Side-chain swaps in a nanobody designed against a GST N-terminal domain

The target was a GST N-terminal domain-containing protein from Gammaproteobacteria.

Target sequence: MKLYFSKGACSLGVRILINELGLDVEYESVNLRSKTTEKGDNFLDINPKGAVPVLEITPEKRLTENVVILQYLADTHNAASLLPAVVKSLKEEQ

Starting nanobody, numbered sequentially along the chain: QVQLQESGGGLVQAGGSLRLSCAASGNISSSYSNGWYRQAPGKEREFVAAIYGDDYINYADSVKGRFTISRDNAKNTVYLQMNSLKPEDTAVYYCASGFGTYWGQGTQVTVSS

Folding the sequences together gives this model.
Amino acid sequence: MKLYFSKGACSLGVRILINELGLDVEYESVNLRSKTTEKGDNFLDINPKGAVPVLEITPEKRLTENVVILQYLADTHNAASLLPAVVKSLKEEQ
Amino acid sequence: QVQLQESGGGLVQAGGSLRLSCAASGNISSSYSNGWYRQAPGKEREFVAAIYGDDYINYADSVKGRFTISRDNAKNTVYLQMNSLKPEDTAVYYCASGFGTYWGQGTQVTVSS
């Protein structure tokens, strides 16, 4: 799996859950001003909304939105019990 | 606010089928995910099936090929078609929406051998 993220963007909840679950995830940073990835790709081809995070499950299947990605990861790893703490952390970051 | 109500549970013989429904009081497509979870006595609640975003569907390995999740946005209803039921499928089945914020009260499914 690959996670598109931006330093300082609100993707902390997804990264926390990845870490708690011990998942092997490739990270690729996105410059939100230029809409380019660290590999030089046009991020608007990856997510037309231009927003992070984006979880690439396969090259053909990507999930957008923090809450969708969190639910997918928790479900796939039988970790729904972690979601209340992650949700609380997200609300407190606002 | 979304209120969720499960229905369609009951007692069924092994090999049988049930269709669960989860009726919502609000627009469920706006919650970005809809899912079914189950809890057997003395066990943790476990993932069964979910629709993520518009059309990404995932199933627990234990139910793949036997269960089918679907969503009717016009009726604000999520379904779980359960075929080839086994005694180990016995549990209270819950639907959830809105990133686990909204949960139904649960419906009992009992599969006898």

All structures and effects on binding were predicted by computer rather than measured.

Scoring the first mutant, p.Tyr56Arg, suggested far poorer binding than the starting design, which served as the reference. Tyr56, in the binder's CDR2 loop, had rested against target Ile57, Lys61, Leu63 and Tyr72. Arginine yielded no reliable pose, perhaps because a positive charge suited neither this largely hydrophobic patch nor the neighboring lysine.

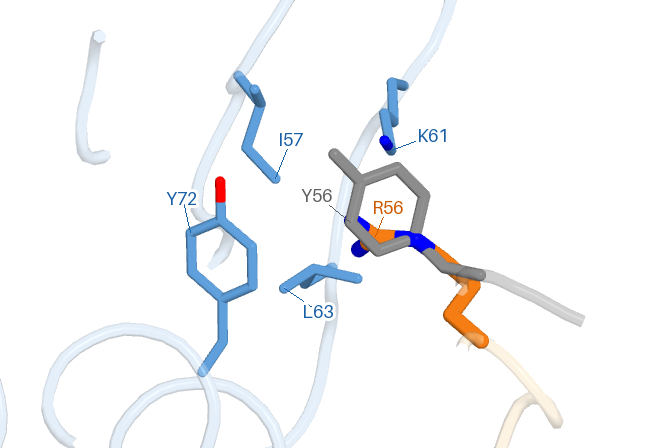
p.Tyr56Arg beside target Ile57, Lys61, Leu63 and Tyr72, with the old side chain gray, the new one orange and target residues blue. The close-ups each come from a single predicted structure, whose polar contacts are dashed; some don't hold up in repeat predictions, and the text doesn't count them.

Within CDR1, p.Ser33Asp sharply decreased the predicted affinity. The serine had only grazed target Gln71, and the mutant could not be placed with confidence. So light a contact explained little, although a carboxylate may have been costly to bury there.

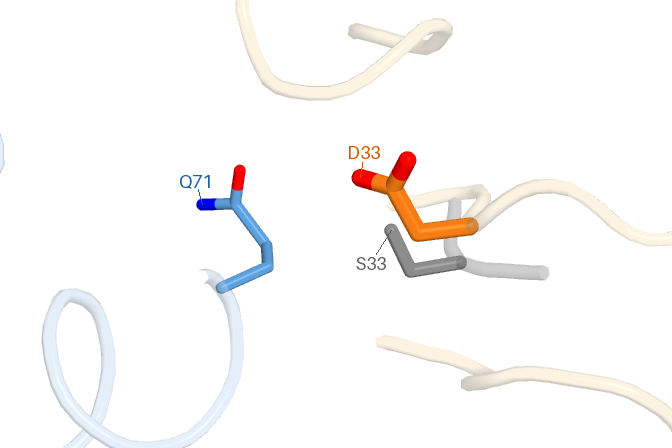
p.Ser33Asp near target Gln71.

The p.Asp55Val mutant was scored against the reference, and its predicted binding was judged worse. Asp55 of CDR2 had formed a salt bridge with target Lys61. Valine, which gave no dependable pose, could offer no polar interaction, and its branched shape may have strained the loop.

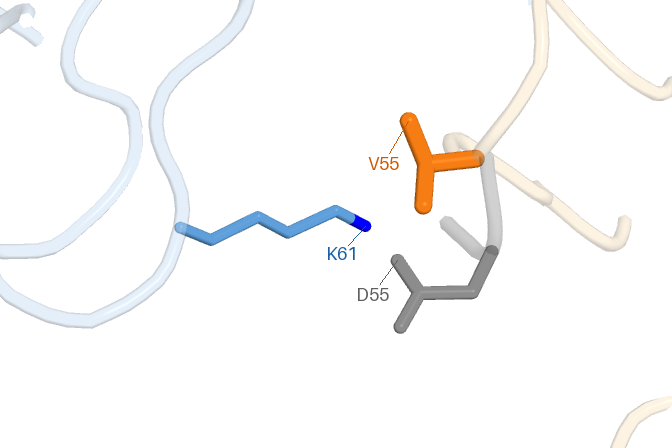
p.Asp55Val near target Lys61.

Scoring p.Tyr56Gln suggested poorer binding. A neutral amide replaced the ring that had covered target Ile57, Lys61, Leu63 and Tyr72, and the pose became uncertain. Avoiding a charge was evidently not enough; the patch seemed to need nonpolar surface.

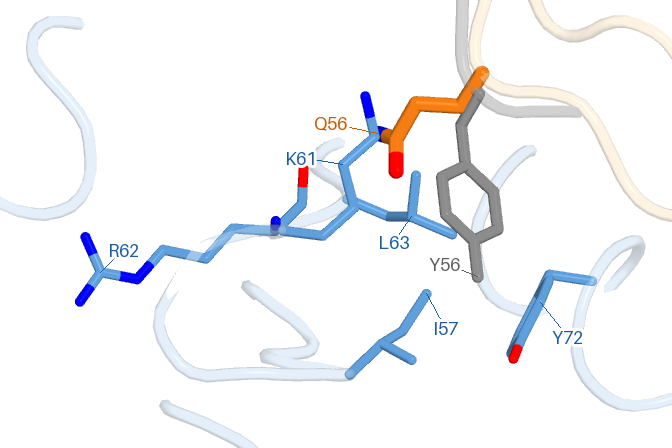
p.Tyr56Gln laid onto the reference pose, with target Ile57, Lys61, Arg62, Leu63 and Tyr72.

The double swap p.Tyr52Phe + p.Asp55Gly greatly decreased the predicted affinity. Tyr52 of CDR2 had packed against target Leu63, Gln71, Tyr72 and Asp75 and hydrogen-bonded to Asp75. Phenylalanine lacked its hydroxyl, while glycine gave up the salt bridge to target Lys61 and probably loosened the loop. No convincing pose emerged, and the loss could not be assigned to either swap.

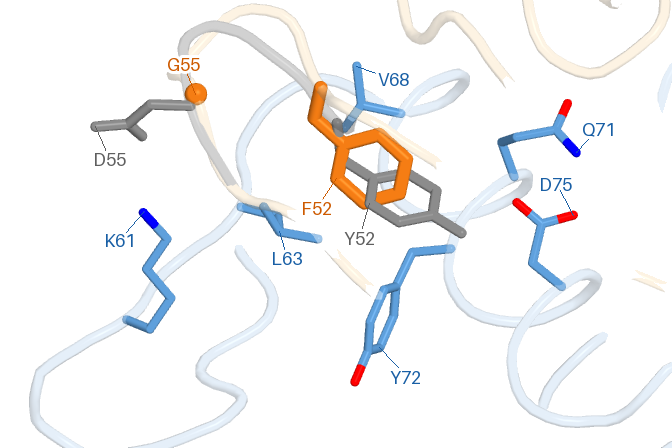
p.Tyr52Phe + p.Asp55Gly laid onto the reference pose, with target Lys61, Leu63, Val68, Gln71, Tyr72 and Asp75.

Set against the reference, p.Asp55Asn was judged about equivalent in predicted binding and was not kept. Asparagine lost the salt bridge to target Lys61 and made no lasting contact instead. The charge thus appeared dispensable, and the trouble with valine had more likely come from its shape or nonpolar character.

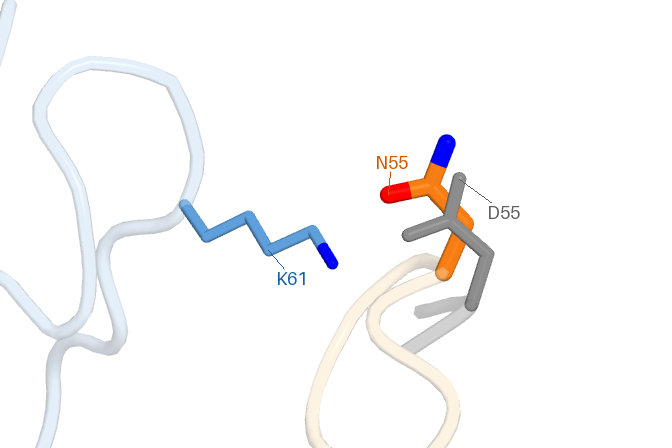
p.Asp55Asn near target Lys61.

Scoring p.Tyr32Lys suggested essentially unchanged binding. In CDR1, Tyr32 had leaned on target Val67 and Val68. Lysine kept the Val68 contact and traded the other for a salt bridge with target Glu65. The two presumably balanced, and the reference stood.

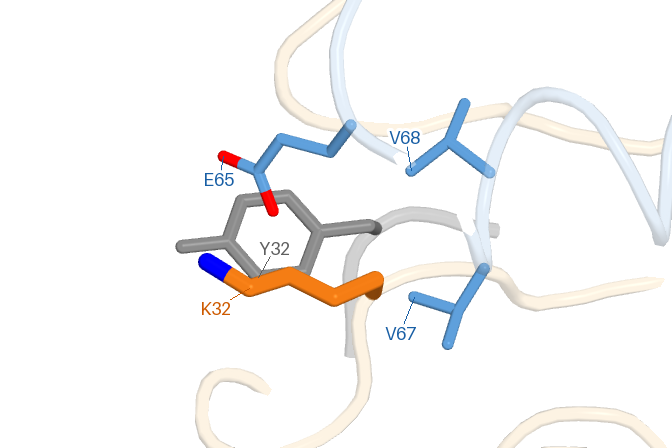
p.Tyr32Lys with target Glu65, Val67 and Val68.

Within CDR3, p.Phe99Tyr did not appreciably alter the predicted affinity and was set aside. Phenylalanine had touched target Val67, Leu70, Gln71, Leu83 and Val87, whereas tyrosine retained only the valines. Shedding the rest at no evident cost implied that the ring's exact fit mattered little.

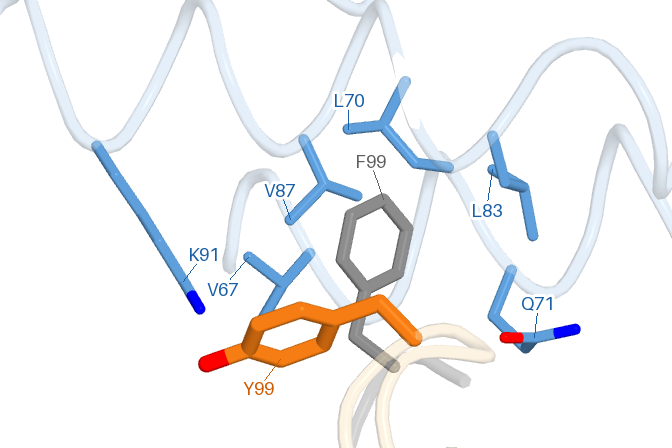
p.Phe99Tyr with target Val67, Leu70, Gln71, Leu83, Val87 and Lys91.

The p.Tyr56Phe mutant was judged equivalent to the reference in predicted binding and was not adopted. Phenylalanine covered the same target residues, Ile57, Lys61, Leu63 and Tyr72, and binder Asn58 gained a contact with Tyr72. The hydroxyl at position 56 therefore seemed unnecessary.

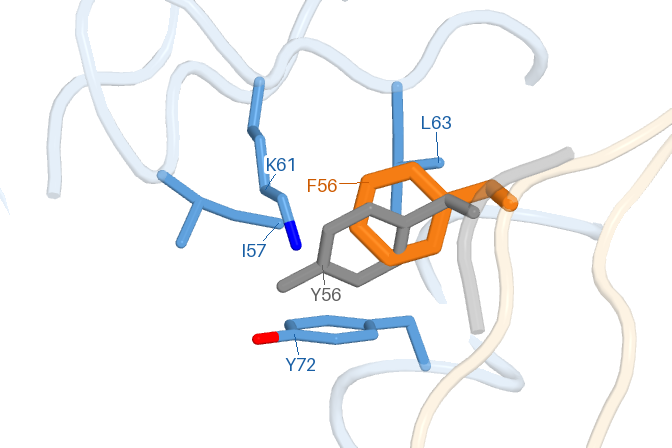
p.Tyr56Phe against target Ile57, Lys61, Leu63 and Tyr72.

Scoring p.Asn58Lys + p.Gly98Arg suggested poorer binding. Asn58 of CDR2 had hydrogen-bonded to target Thr76, while Gly98 of CDR3 had made no persistent contact. With two long, positive side chains added, the pose was unreliable. Either the loss of that bond or crowding at the former glycine could have been responsible.

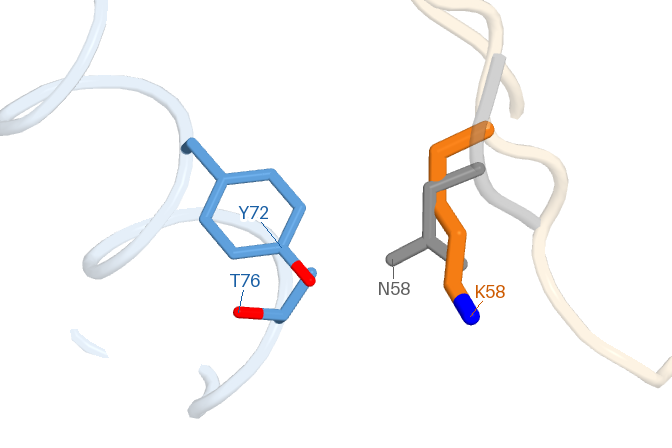
The p.Asn58Lys swap with target Tyr72 and Thr76.

Within CDR3, p.Phe99Ser + p.Gly100His greatly increased the predicted affinity, and this mutant became the reference. Ser99 gave up the ring's hydrophobic packing but hydrogen-bonded to the backbone of target Val67 and, through its own backbone, to target Gln71. Where Gly100 had merely brushed Gln71, histidine packed against target Gln71 and Leu83 and hydrogen-bonded to Asp75. The smaller residue may have let the loop settle closer while its neighbor supplied a ring with polar atoms, but neither swap was tested alone.

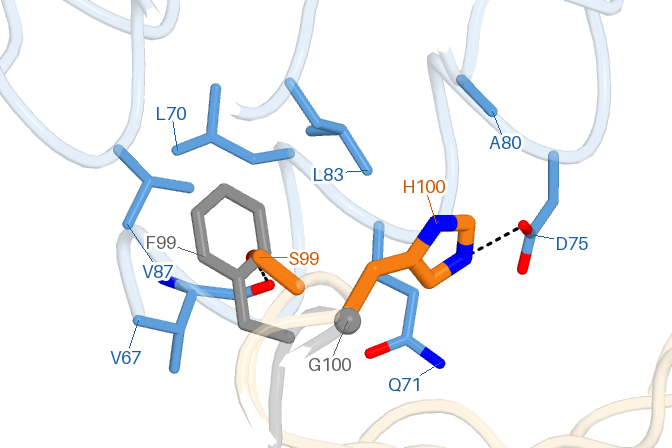
p.Phe99Ser + p.Gly100His with target Val67, Leu70, Gln71, Asp75, Ala80, Leu83 and Val87.

The p.Gly53Leu mutant was scored against this new reference, and its predicted binding was judged worse. Leucine turned a glancing CDR2 contact with target Val68 into real packing, and binder Tyr32, Phe47 and Asn58 also gained contacts. However, binder Ser33 lost target Gln71, Tyr52 lost target Leu63, and Ser99 lost its bond to the Val67 backbone. The added bulk apparently shifted the binder off more valuable interactions.

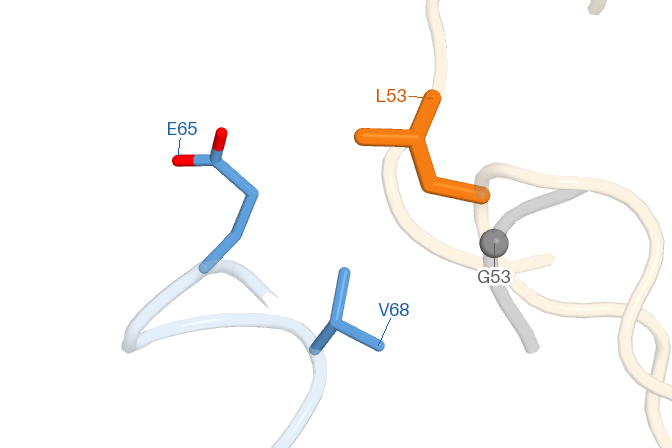
p.Gly53Leu with target Glu65 and Val68.

Scoring p.Tyr56Leu suggested better binding, and the swap joined Ser99 and His100 in the reference. Leucine met target Ile57, Lys61, Leu63 and Tyr72 just as tyrosine had. Elsewhere, the backbones of binder Ala96 and Gly98 gained hydrogen bonds to target Gln71, while binder Tyr32 lost Val67 and Ser33 lost Gln71. A compact hydrophobic side chain may have satisfied the patch while letting CDR3 seat more closely.

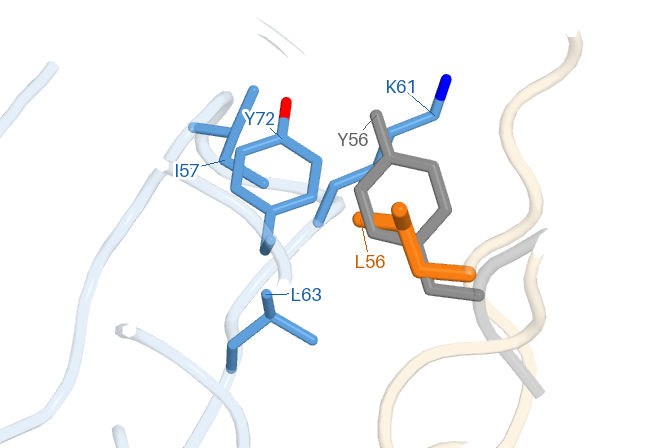
p.Tyr56Leu against target Ile57, Lys61, Leu63 and Tyr72.

Within CDR2, p.Leu56Tyr + p.Asn58Gln left the predicted affinity about the same, so Leu56 and Asn58 stayed. The restored tyrosine covered its former patch, and the backbone bond from binder Ala96 to target Gln71 disappeared. Asn58 had by now only skimmed target Thr76, but the longer glutamine packed against both Thr76 and Tyr72, possibly offsetting the return to tyrosine.

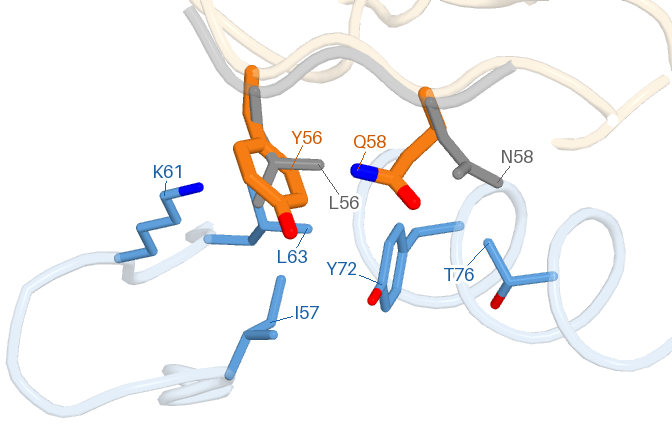
p.Leu56Tyr + p.Asn58Gln with target Ile57, Lys61, Leu63, Tyr72 and Thr76.

The p.Gly35Ile + p.Tyr52Lys mutant was judged far worse than the reference in predicted binding, and no trustworthy pose was found. Isoleucine added bulk in CDR1, where glycine had lain lightly against target Gln71. Lysine removed the ring that had spanned target Leu63, Gln71, Tyr72 and Asp75. Crowding, lost packing or both may have been at fault.

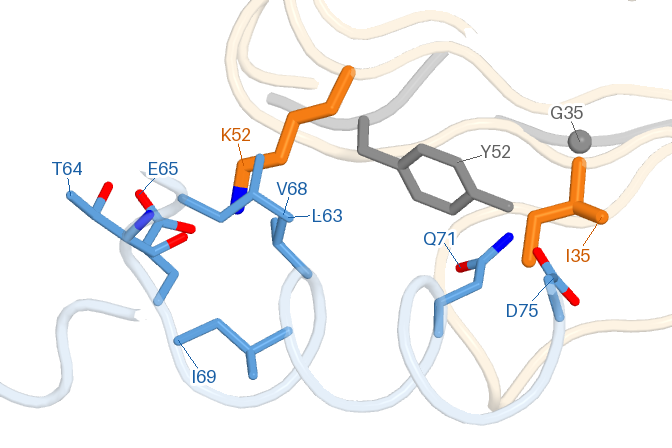
p.Gly35Ile + p.Tyr52Lys laid onto the reference pose, with target Leu63, Thr64, Glu65, Val68, Ile69, Gln71 and Asp75.

Scoring p.Tyr32Leu suggested unchanged binding, and the tyrosine was retained. In this reference it made only marginal contact with target Val68, and leucine made none that lasted. As with lysine earlier, the position appeared to contribute little.

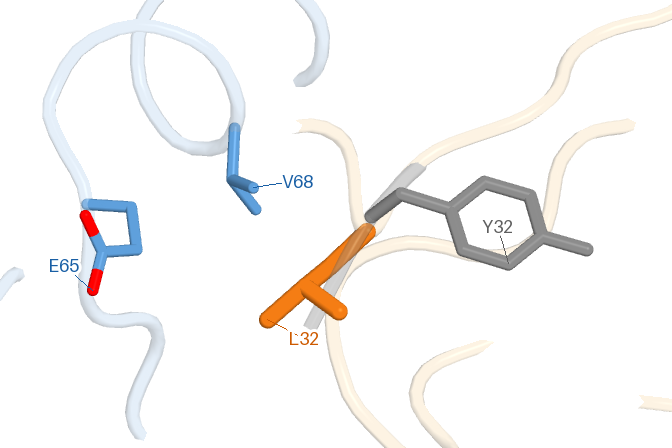
p.Tyr32Leu near target Glu65 and Val68.

The best design overall carried p.Tyr56Leu + p.Phe99Ser + p.Gly100His. It was predicted to bind far better than the starting nanobody, with moderate confidence in the modelled interface.

Final sequence: QVQLQESGGGLVQAGGSLRLSCAASGNISSSYSNGWYRQAPGKEREFVAAIYGDDLINYADSVKGRFTISRDNAKNTVYLQMNSLKPEDTAVYYCASGSHTYWGQGTQVTVSS

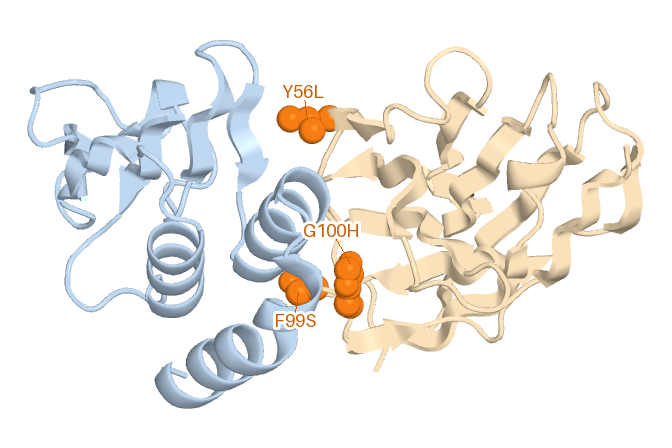
The final complex, with the target pale blue, the binder pale orange and the side chains that differ from the start as orange spheres.

The predictions favored a binder anchored on the target's helical Gln71 and Asp75. Binder framework Tyr37 hydrogen-bonded to both, framework Phe47 packed against Asp75, and Tyr52 provided a ring and a hydrogen bond to Asp75, although none of the three was varied alone. In CDR3, the preferred pairing was a small, polar Ser99 with His100, in a loop whose backbone reached Gln71 from positions 96, 98 and 99. The target patch of Ile57, Lys61, Leu63 and Tyr72 called for a hydrophobic residue at binder position 56, with leucine favored over tyrosine.

Binder position 32 was tolerant, and position 55 accepted aspartate or asparagine; salt bridges from either position brought no clear predicted advantage. The predictions disfavored polar or charged residues at binder position 56, aspartate at 33, valine at 55 and leucine in place of Gly53. They also counselled caution in replacing Tyr52, enlarging Gly35 or putting long positive side chains at 58 and 98, though these swaps were seen only in pairs.